The target is a helicase associated domain-containing protein from Streptomycetaceae.

Target sequence: MQPLQAPSPTPAAGRAAKGPSKASQAFQRGLAALTQYIAREGHHRVPRSHTEQITVEGEVTPVRLGVFMSNTKQRRDKLGDPQRAALRELGIEWA

Starting nanobody binder, numbered sequentially along its chain: QVQLVESGGGSVQAGGSLRLSCAASGSTSSVSIMGWFRQAPGKEREGVAALLPSIDFTYYADSVKGRFTVSLDNAKNTVYLQMNSLKPEDTALYYCAALGRDLSGGRGSGLQIYWGQGTQVTVSA

In silico complex, binder last:
């Protein structure tokens, strides 16, 4: 079990290492979608039903950003410090 | 507390280039996203390009991808917008913007936006 580090660097070239967890990837995609939304719209008032299209490795990928914001707010007590810092950098007050 | 001063706007024929500059001063430590917005007559303001340096993120509106490049000179606290292959549709008032945390203790949306005065870009056919 890895220590409480965020998943990020490519594991050693041993080929046996696992990639980032699904939860970590989902948060990173939510964060990217939120950043893009704010950069386009100039605010973070995301409608609950909003889906944001982001590009991941050259592929357009939908992210249900409204749901991401609602769920992350509801579960904010479970955010790690790096996740909180990222959201607060984007002006998210409840983080 | 953040002041933004734009320069570099002007008139150019279609196919030409312009480089906009935006110097930031004041209490810049709370700013996370810096970028450019534009507003054409009769249209809503739209984001054009932006940077979030802490995670090496850049954003471009689809209409400008491949033609515009946003960059930051940290030493000068200056963001640039290089605009190439300009089209009449790019004609607009271009604003520099700095976005960050609301430092007023949680009032409002939690996002504070500082705007420049805007610089006009006019592209003739």
């Amino acid at each position: 079990m890895q220590p409480l580090q965020a998943p990020s660097p490519t594991p050693a070239a041993g080929r046996a290492a696992k990639g980032p967890s699904k939860a970590s990837q989902a948060f990173q995609r939510g964060l990217a979608a939120l950043t893009q939304y704010i950069a386009r719209e100039g605010h973070h008032r995301v409608p609950r039903s909003h889906t944001e299209q982001i590009t991941v490795e050259g592929e357009v990928t939908p992210v249900r950003l409204g749901v991401f914001m609602s769920n992350t707010k509801q579960r904010r007590d479970k955010l790690g410090d790096p996740q909180r810092a990222a959201l607060r950098e984007l002006g998210i007050e409840w983080a | 507390q953040v002041q933004l001063v734009e320069s570099g706007g002007g008139s150019v024929q279609a196919g030409g280039s312009l480089r906009l500059s935006c110097a930031a001063s004041g209490s810049t430590s709370s700013v996370s996203i810096m970028g450019w917005f534009r507003q054409a007559p009769g249209k809503e303001r739209e984001g054009v390009a932006a940077l979030l340096p802490s995670i090496d993120f850049t954003y471009y509106a689809d209409s400008v991808k491949g033609r515009f490049t946003v960059s930051l000179d940290n030493a000068k606290n200056t963001v640039y917008l290089q605009m190439n292959s300009l089209k009449p549709e790019d004609t607009a008032l271009y604003y520099c913007a700095a976005l960050g945390r609301d430092l007023s203790g949680g009032r409002g949306s939690g996002l504070q936006i500082y705007w420049g005065q805007g610089t006009q870009v006019t592209v003739s056919a």

The structures and binding effects described here are computed, not observed in experiments.

With tyrosine in place of Ala50 and asparagine in place of Gly110, the binder is predicted to bind the target less avidly than the parent sequence, here the starting design. In the parent, Ala50 of CDR2 only grazes target Ala39, while the backbone of Gly110 in CDR3 hydrogen-bonds to target Glu93. The mutant cannot be placed reliably on the target, so crowding by either larger side chain is only a guess.

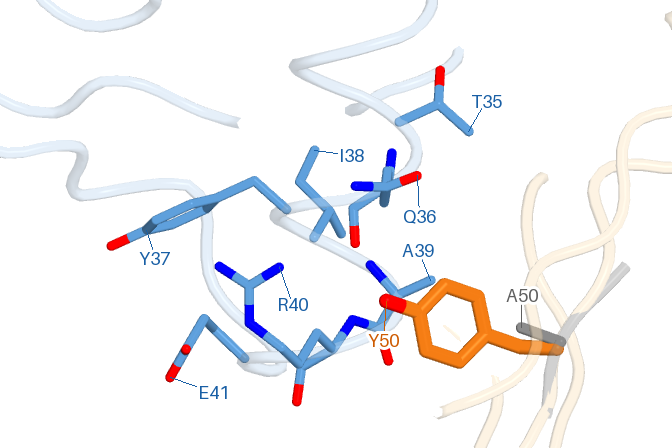
Tyrosine in place of Ala50, overlaid on the parent pose near target Ala39, with the old side chain gray, the new one orange and target residues blue. Here and below, any dashes link polar atoms that lie close in one sampled model; the text counts only contacts that most of the models share.

Here histidine in place of Leu52, with methionine in place of Tyr59, lowers predicted binding. Both positions are in CDR2: Leu52 rests against target Thr35, Glu89 and Leu90, and Tyr59 lies along target Gln36, Ala39 and Arg40. The mutant's pose is uncertain, but changing both plausibly disturbs the fit against these helical residues.

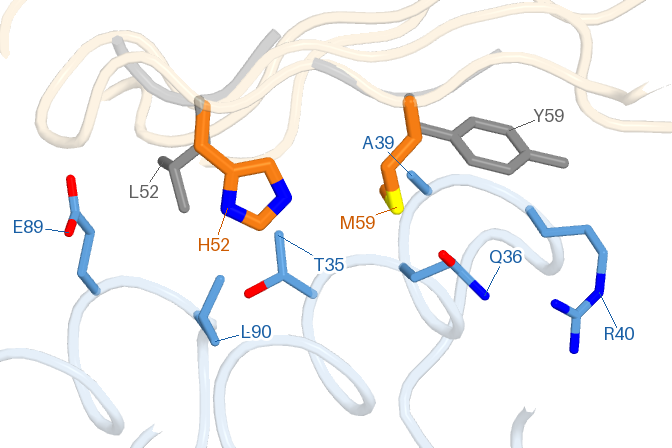
Histidine at 52 and methionine at 59, overlaid on the parent pose near target Thr35, Gln36, Arg40 and Glu89.

With histidine in place of Phe57 and tryptophan in place of Arg101, computed affinity goes down. Phe57 in CDR2 covers target Thr35 and Gln36, and Arg101 in CDR3 leans on target Arg88. Histidine offers less nonpolar surface than phenylalanine, and tryptophan lacks arginine's flexibility. Either might matter, but no dependable pose emerges to tell us.

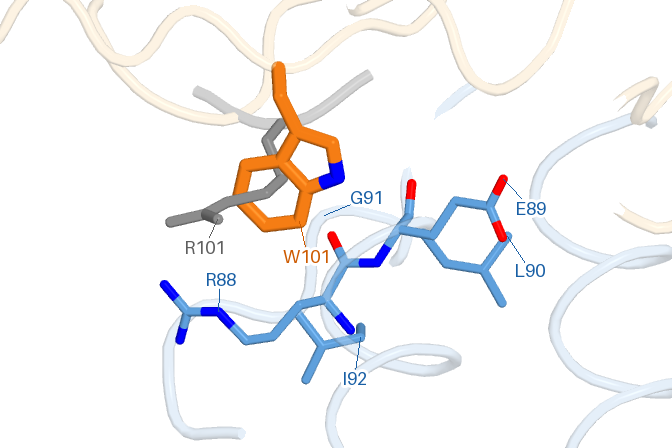
Tryptophan in place of Arg101, overlaid on the parent pose near target Arg88 and Glu89.

The mutant with glutamate in place of Leu52 and lysine in place of Gly110 is predicted to bind less strongly than the parent sequence. Its position on the target is unresolved. Glutamate would put a negative charge where leucine touches target Glu89 and Leu90, and lysine may restrict the backbone that bonds to target Glu93.

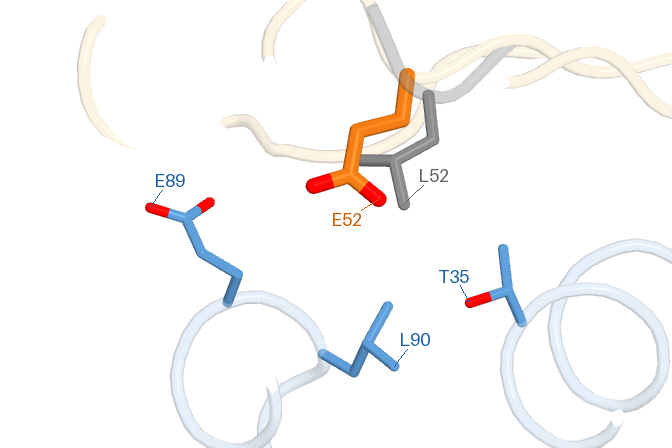
Glutamate in place of Leu52, with target Thr35, Glu89 and Leu90.

Threonine in place of Ser54, with tyrosine in place of Gly110, is dropped for weaker predicted binding. Ser54 in CDR2 hydrogen-bonds to target Glu89, and threonine keeps the hydroxyl, though no trustworthy pose shows whether it keeps the bond. Each replacement of Gly110 has fared worse, hinting that the loop needs glycine's freedom, but each came with another mutation.

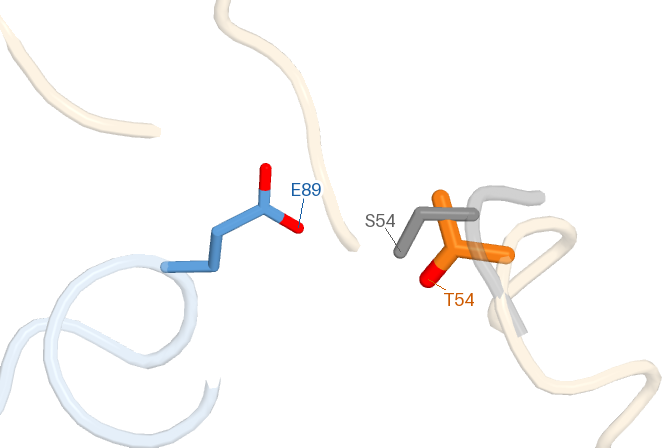
Threonine in place of Ser54, with target Glu89.

Serine in place of Ala50, together with tyrosine in place of Arg101, compromises modelled affinity. Serine adds polarity near the methyl group of target Ala39, while tyrosine substitutes a rigid ring for the long chain beside target Arg88. The mutant finds no clear pose, so the cause stays open.

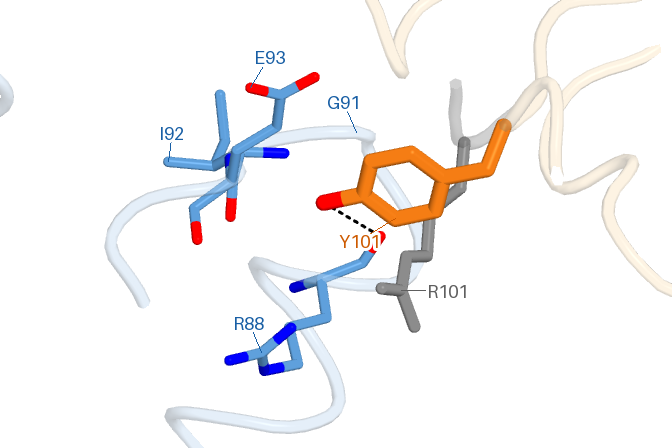
Tyrosine in place of Arg101, with target Arg88, Gly91 and Glu93.

With asparagine in place of Ser54 and valine in place of Phe57, the binder is expected to bind less avidly. Asparagine moves the group that would bond to target Glu89 farther out, and valine is probably too short to cover target Thr35 and Gln36. These are inferences from the parent, as the mutant's placement is uncertain.

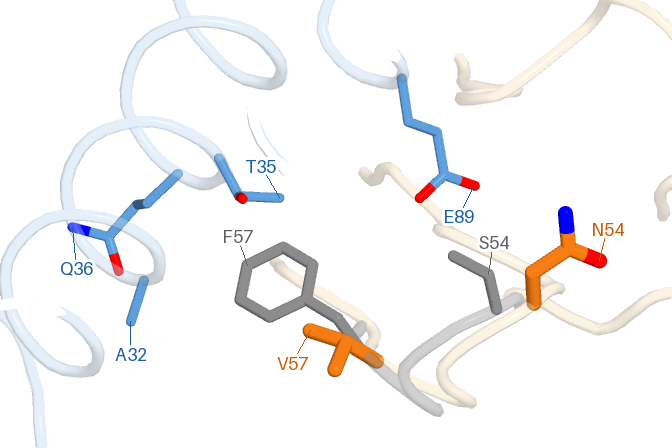
Asparagine at 54 and valine at 57, overlaid on the parent pose near target Thr35, Gln36 and Glu89.

Here phenylalanine in place of Tyr59, with glutamate in place of Arg107, lowers computed binding. The ring beside target Gln36, Ala39 and Arg40 loses only its hydroxyl, and Arg107 in CDR3 has no lasting target contact to lose. The contacts do not explain why this mutant lacks a reliable pose. The starting design is still the parent sequence.

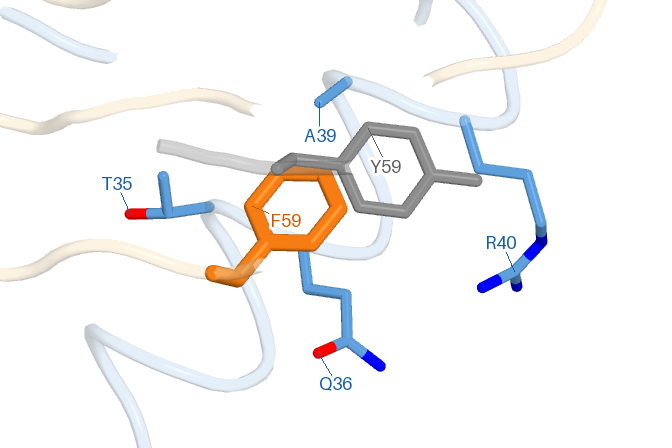
Phenylalanine in place of Tyr59, with target Gln36, Ala39 and Arg40.

With alanine in place of Ser32 and asparagine in place of Leu52, predicted affinity goes up greatly. In CDR1, Ala32 still touches target Glu89 but cannot make serine's hydrogen bond to that residue's backbone. Asn52 gives up leucine's contacts with target Glu89 and Leu90, stays against target Thr35 and now hydrogen-bonds to it. The binder shifts, and its Leu111 leaves target His44.

A small, neutral amide may suit the threonine hydroxyl better than leucine, the bulkier histidine or the charged glutamate. Credit still belongs to the pair, and both mutations enter the parent sequence.

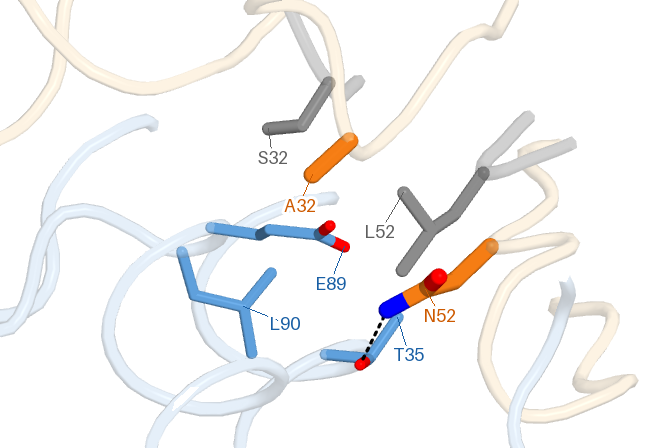
Alanine at 32 and asparagine at 52, with target Thr35, Glu89 and Leu90.

The mutant with tyrosine in place of Pro53 and arginine in place of Gly108 is predicted to bind less strongly than the new parent. Pro53 in CDR2 brushes target Pro3 and Leu4, whereas tyrosine finds no stable partner. Arg108 in CDR3, like glycine, only skims target Glu93. Binder Phe37, in the framework, gains contact with target Ala39, but binder Gly110 loses its bond to target Glu93, which may be part of the cost.

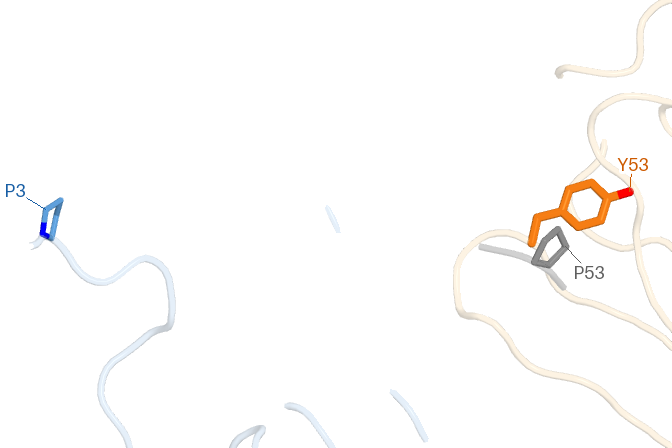
Tyrosine in place of Pro53, with target Pro3.

Arginine in place of Gly105, with aspartate in place of Ile113, is dropped for much weaker predicted binding. Position 105 in CDR3 has no lasting target contact either way. Ile113, in the same loop, sits against target Gly42, and aspartate loses that contact. The pose moves, returning binder Leu111 to target His44. A glycine leaves backbone exposed, which a nonpolar side chain probably covers better than a short, charged one.

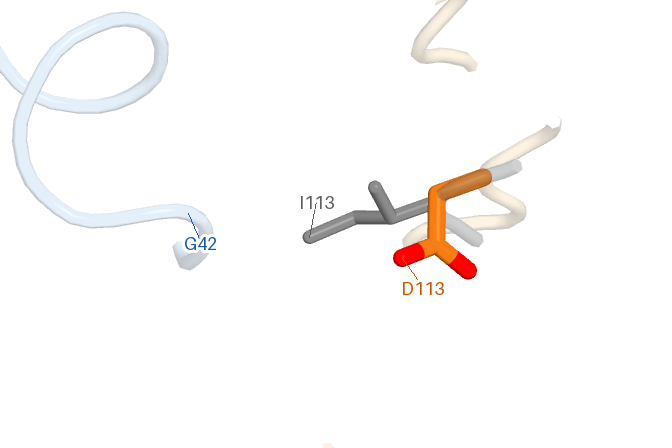
Aspartate in place of Ile113, with target Gly42.

Methionine in place of Asp56, together with lysine in place of Tyr59, severely compromises computed affinity. Asp56 in CDR2 has no regular target partner, while Tyr59 in this parent rests on target Gln36. The mutant's pose is unresolved. Lysine removes the ring and could bring positive charge near target Arg40. Since methionine and phenylalanine at 59 also belonged to poorer mutants, the whole tyrosine side chain may matter.

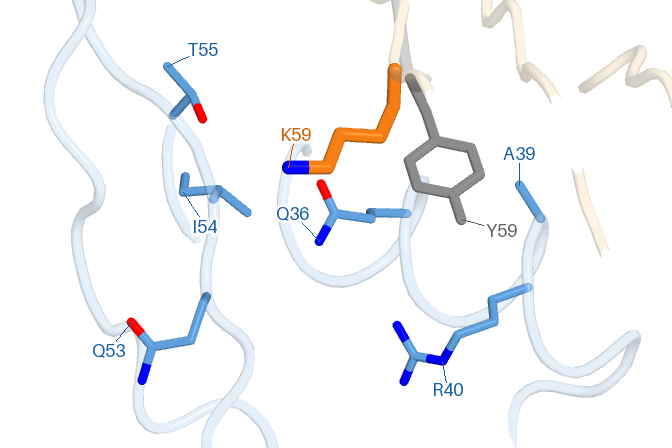
Lysine in place of Tyr59, overlaid on the parent pose near target Gln36, Ala39 and Arg40.

With serine in place of Ile33 and phenylalanine in place of Leu111, the binder is predicted to bind less avidly. Ile33 in CDR1 nestles against target Thr35, Ile38 and Leu90, a largely nonpolar patch that serine scarcely reaches. Phe111 in CDR3 keeps leucine's contacts with target Ile38 and His43 and adds target His44 and Gly91.

As the pose shifts, binder Phe37, Ile55 and Leu99 meet target Ala39, Ala32 and Ile38 respectively, while binder Gly110 loses its bond to target Glu93. The added contacts apparently do not repay what is lost.

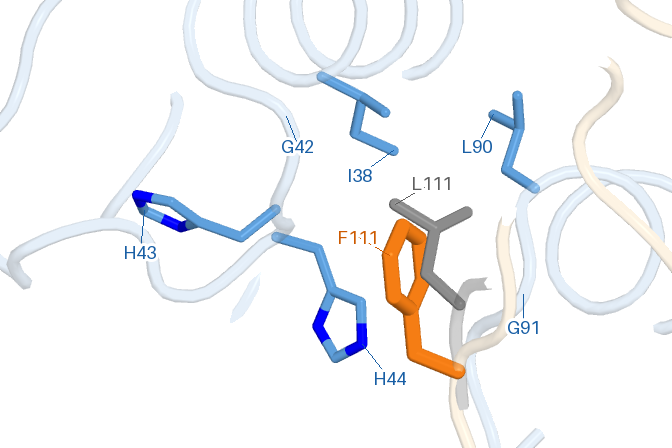
Phenylalanine in place of Leu111, with target Ile38, His43, His44 and Gly91.

Here isoleucine in place of both Pro53 and Leu111 lowers predicted binding. Ile53 loses proline's faint touch on the target's N-terminal segment. Ile111 keeps target Ile38 but exchanges target His43 for His44. The binder moves, bringing its Phe57 onto target Ile54 and its Leu99 onto target Ile38, while its Gly110 and Ile113 lose target Glu93 and Gly42. Isoleucine's branch near the backbone may reshape CDR3, though removing the proline could also contribute.

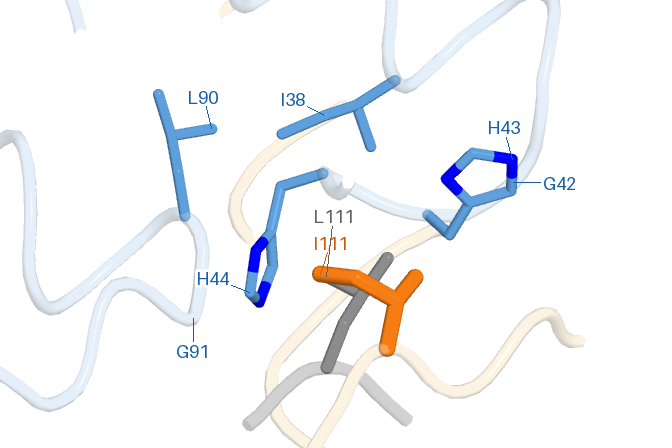
Isoleucine in place of Leu111, with target Ile38, Gly42, His43 and His44.

With proline in place of Ser109 and valine in place of Leu111, modelled affinity goes down. Ser109 in CDR3 grazes target Glu93, and proline only adds a light touch on target His44. Valine trades leucine's packing for glancing contacts with target Gly42, His44, Leu90 and Gly91. In the shifted pose, binder Lys65 hydrogen-bonds to target Thr55 and binder Leu99 reaches target Ile38. Both new residues restrict the backbone, which may keep the loop from settling.

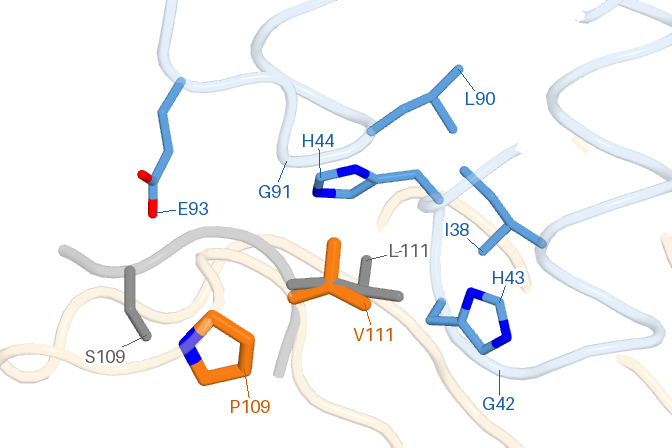
Proline at 109 and valine at 111, with target His44, Gly91 and Glu93.

The mutant with serine in place of Ala32 and methionine in place of Ile33 is computed to bind less strongly than the parent sequence. The restored serine hardly reaches target Glu89. Methionine keeps target Thr35 and Ile38 but swaps target Leu90 for Ala39. The pose shifts and binder Tyr59 gains target Ala39, but binder Asn52 parts from target Thr35, and binder Gly110 loses its bond to target Glu93. Isoleucine's compact shape may hold the neighboring loops in register.

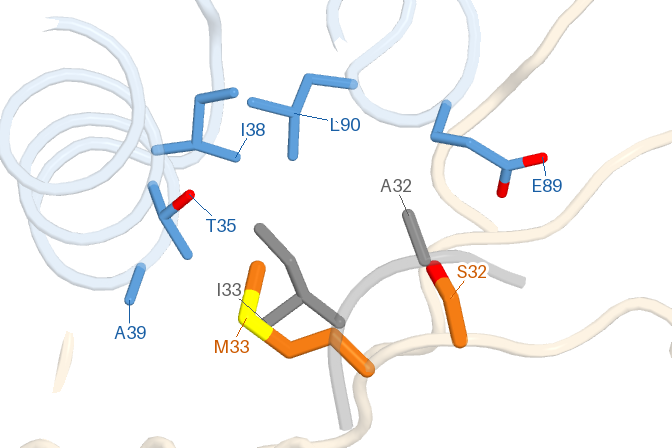
Serine at 32 and methionine at 33, with target Thr35, Ile38, Glu89 and Leu90.

Phenylalanine in place of Leu99, with glycine in place of Ser109, is kept for stronger predicted binding. Leu99 in CDR3 only skirts target Ile38 and Gly42, whereas the larger ring presses against target Ile38 and Ala39. Gly109 lightly touches target Gly91 and Glu93. Filling space beside nonpolar helix residues is a plausible explanation, though glycine's flexibility may also help. Both mutations join the parent sequence.

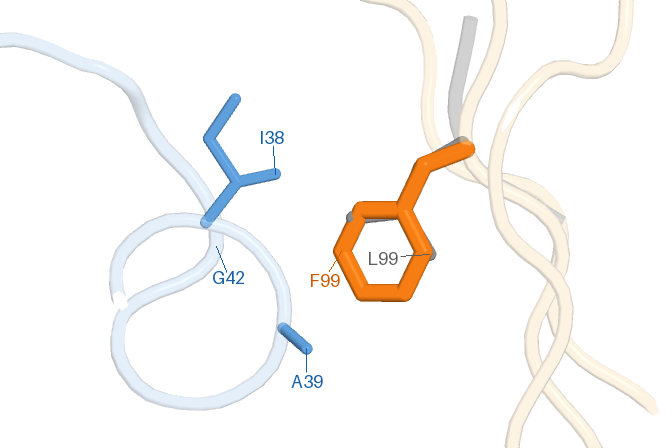
Phenylalanine in place of Leu99, with target Ile38, Ala39 and Gly42.

Arginine in place of Gly105, together with alanine in place of Leu111, boosts predicted affinity. Position 105 again makes no lasting target contact. In this parent Leu111 rests on target His43, while alanine sits against target His44 and Gly91. Elsewhere, binder Phe37 gains target Arg40, and binder Ala50 and Tyr59 gain target Ala39.

Unlike phenylalanine, isoleucine or valine, alanine may let the surfaces close together, although it alone is tried alongside Phe99. Arg105 also appeared in the much poorer Asp113 mutant, which points suspicion there toward the aspartate. Both new mutations are carried forward.

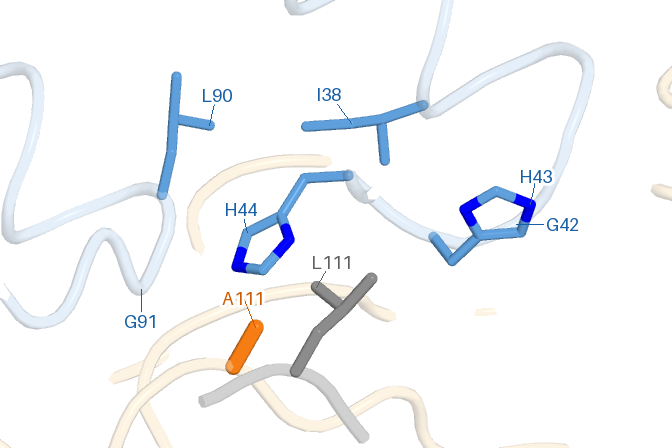
Alanine in place of Leu111, with target His43, His44 and Gly91.

This mutant is the best design overall, predicted to bind far better than the start, with moderate confidence in its interface. It carries Ala32, Asn52, Phe99, Arg105, Gly109 and Ala111.

Final sequence: QVQLVESGGGSVQAGGSLRLSCAASGSTSSVAIMGWFRQAPGKEREGVAALNPSIDFTYYADSVKGRFTVSLDNAKNTVYLQMNSLKPEDTALYYCAAFGRDLSRGRGGGAQIYWGQGTQVTVSA

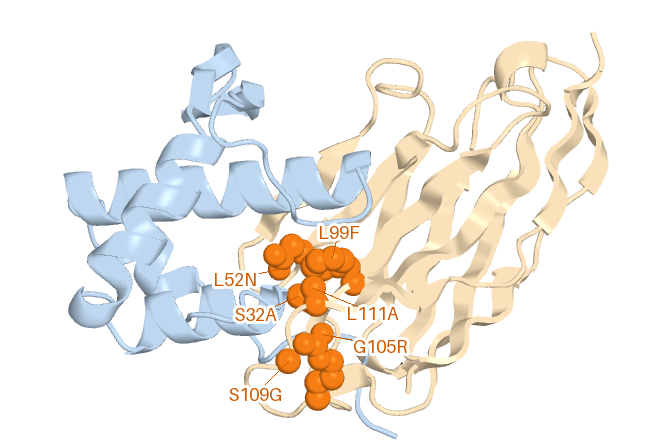
The final complex, with the target pale blue, the binder pale orange and side chains that differ from the start as orange spheres.

The predictions favor a binder that covers the target's helical surface from Leu31 to Arg40, together with Glu89 and Leu90. Target Ile38 and Leu90 suit nonpolar partners, here compact Ile33 and aromatic Phe99, which in the final design also reaches target His43 and His44. The rings of binder Phe57 and Tyr59 cover the stretch around target Gln36, with small Ala50 against target Ala39. Neutral polar side chains supply the hydrogen bonds: binder Asn52 to target Thr35, and binder Ser54 to target Glu89, which binder Ala32 also touches.

Along the target's loops, the predictions favor nonpolar contact with Gly42, as from binder Ile113, and a small residue at binder position 111 beside target His44 and Gly91. Binder Arg101 lies against target Arg88 and Glu89, while binder Arg107 leaves an unresolved like-charge approach to target Arg88.

They disfavor charge at binder positions 52, 59 and 113, and replacement of binder Ile33, Pro53, Phe57, Arg101 or Gly110. Because every mutant changes a pair of residues, these are tendencies rather than isolated effects.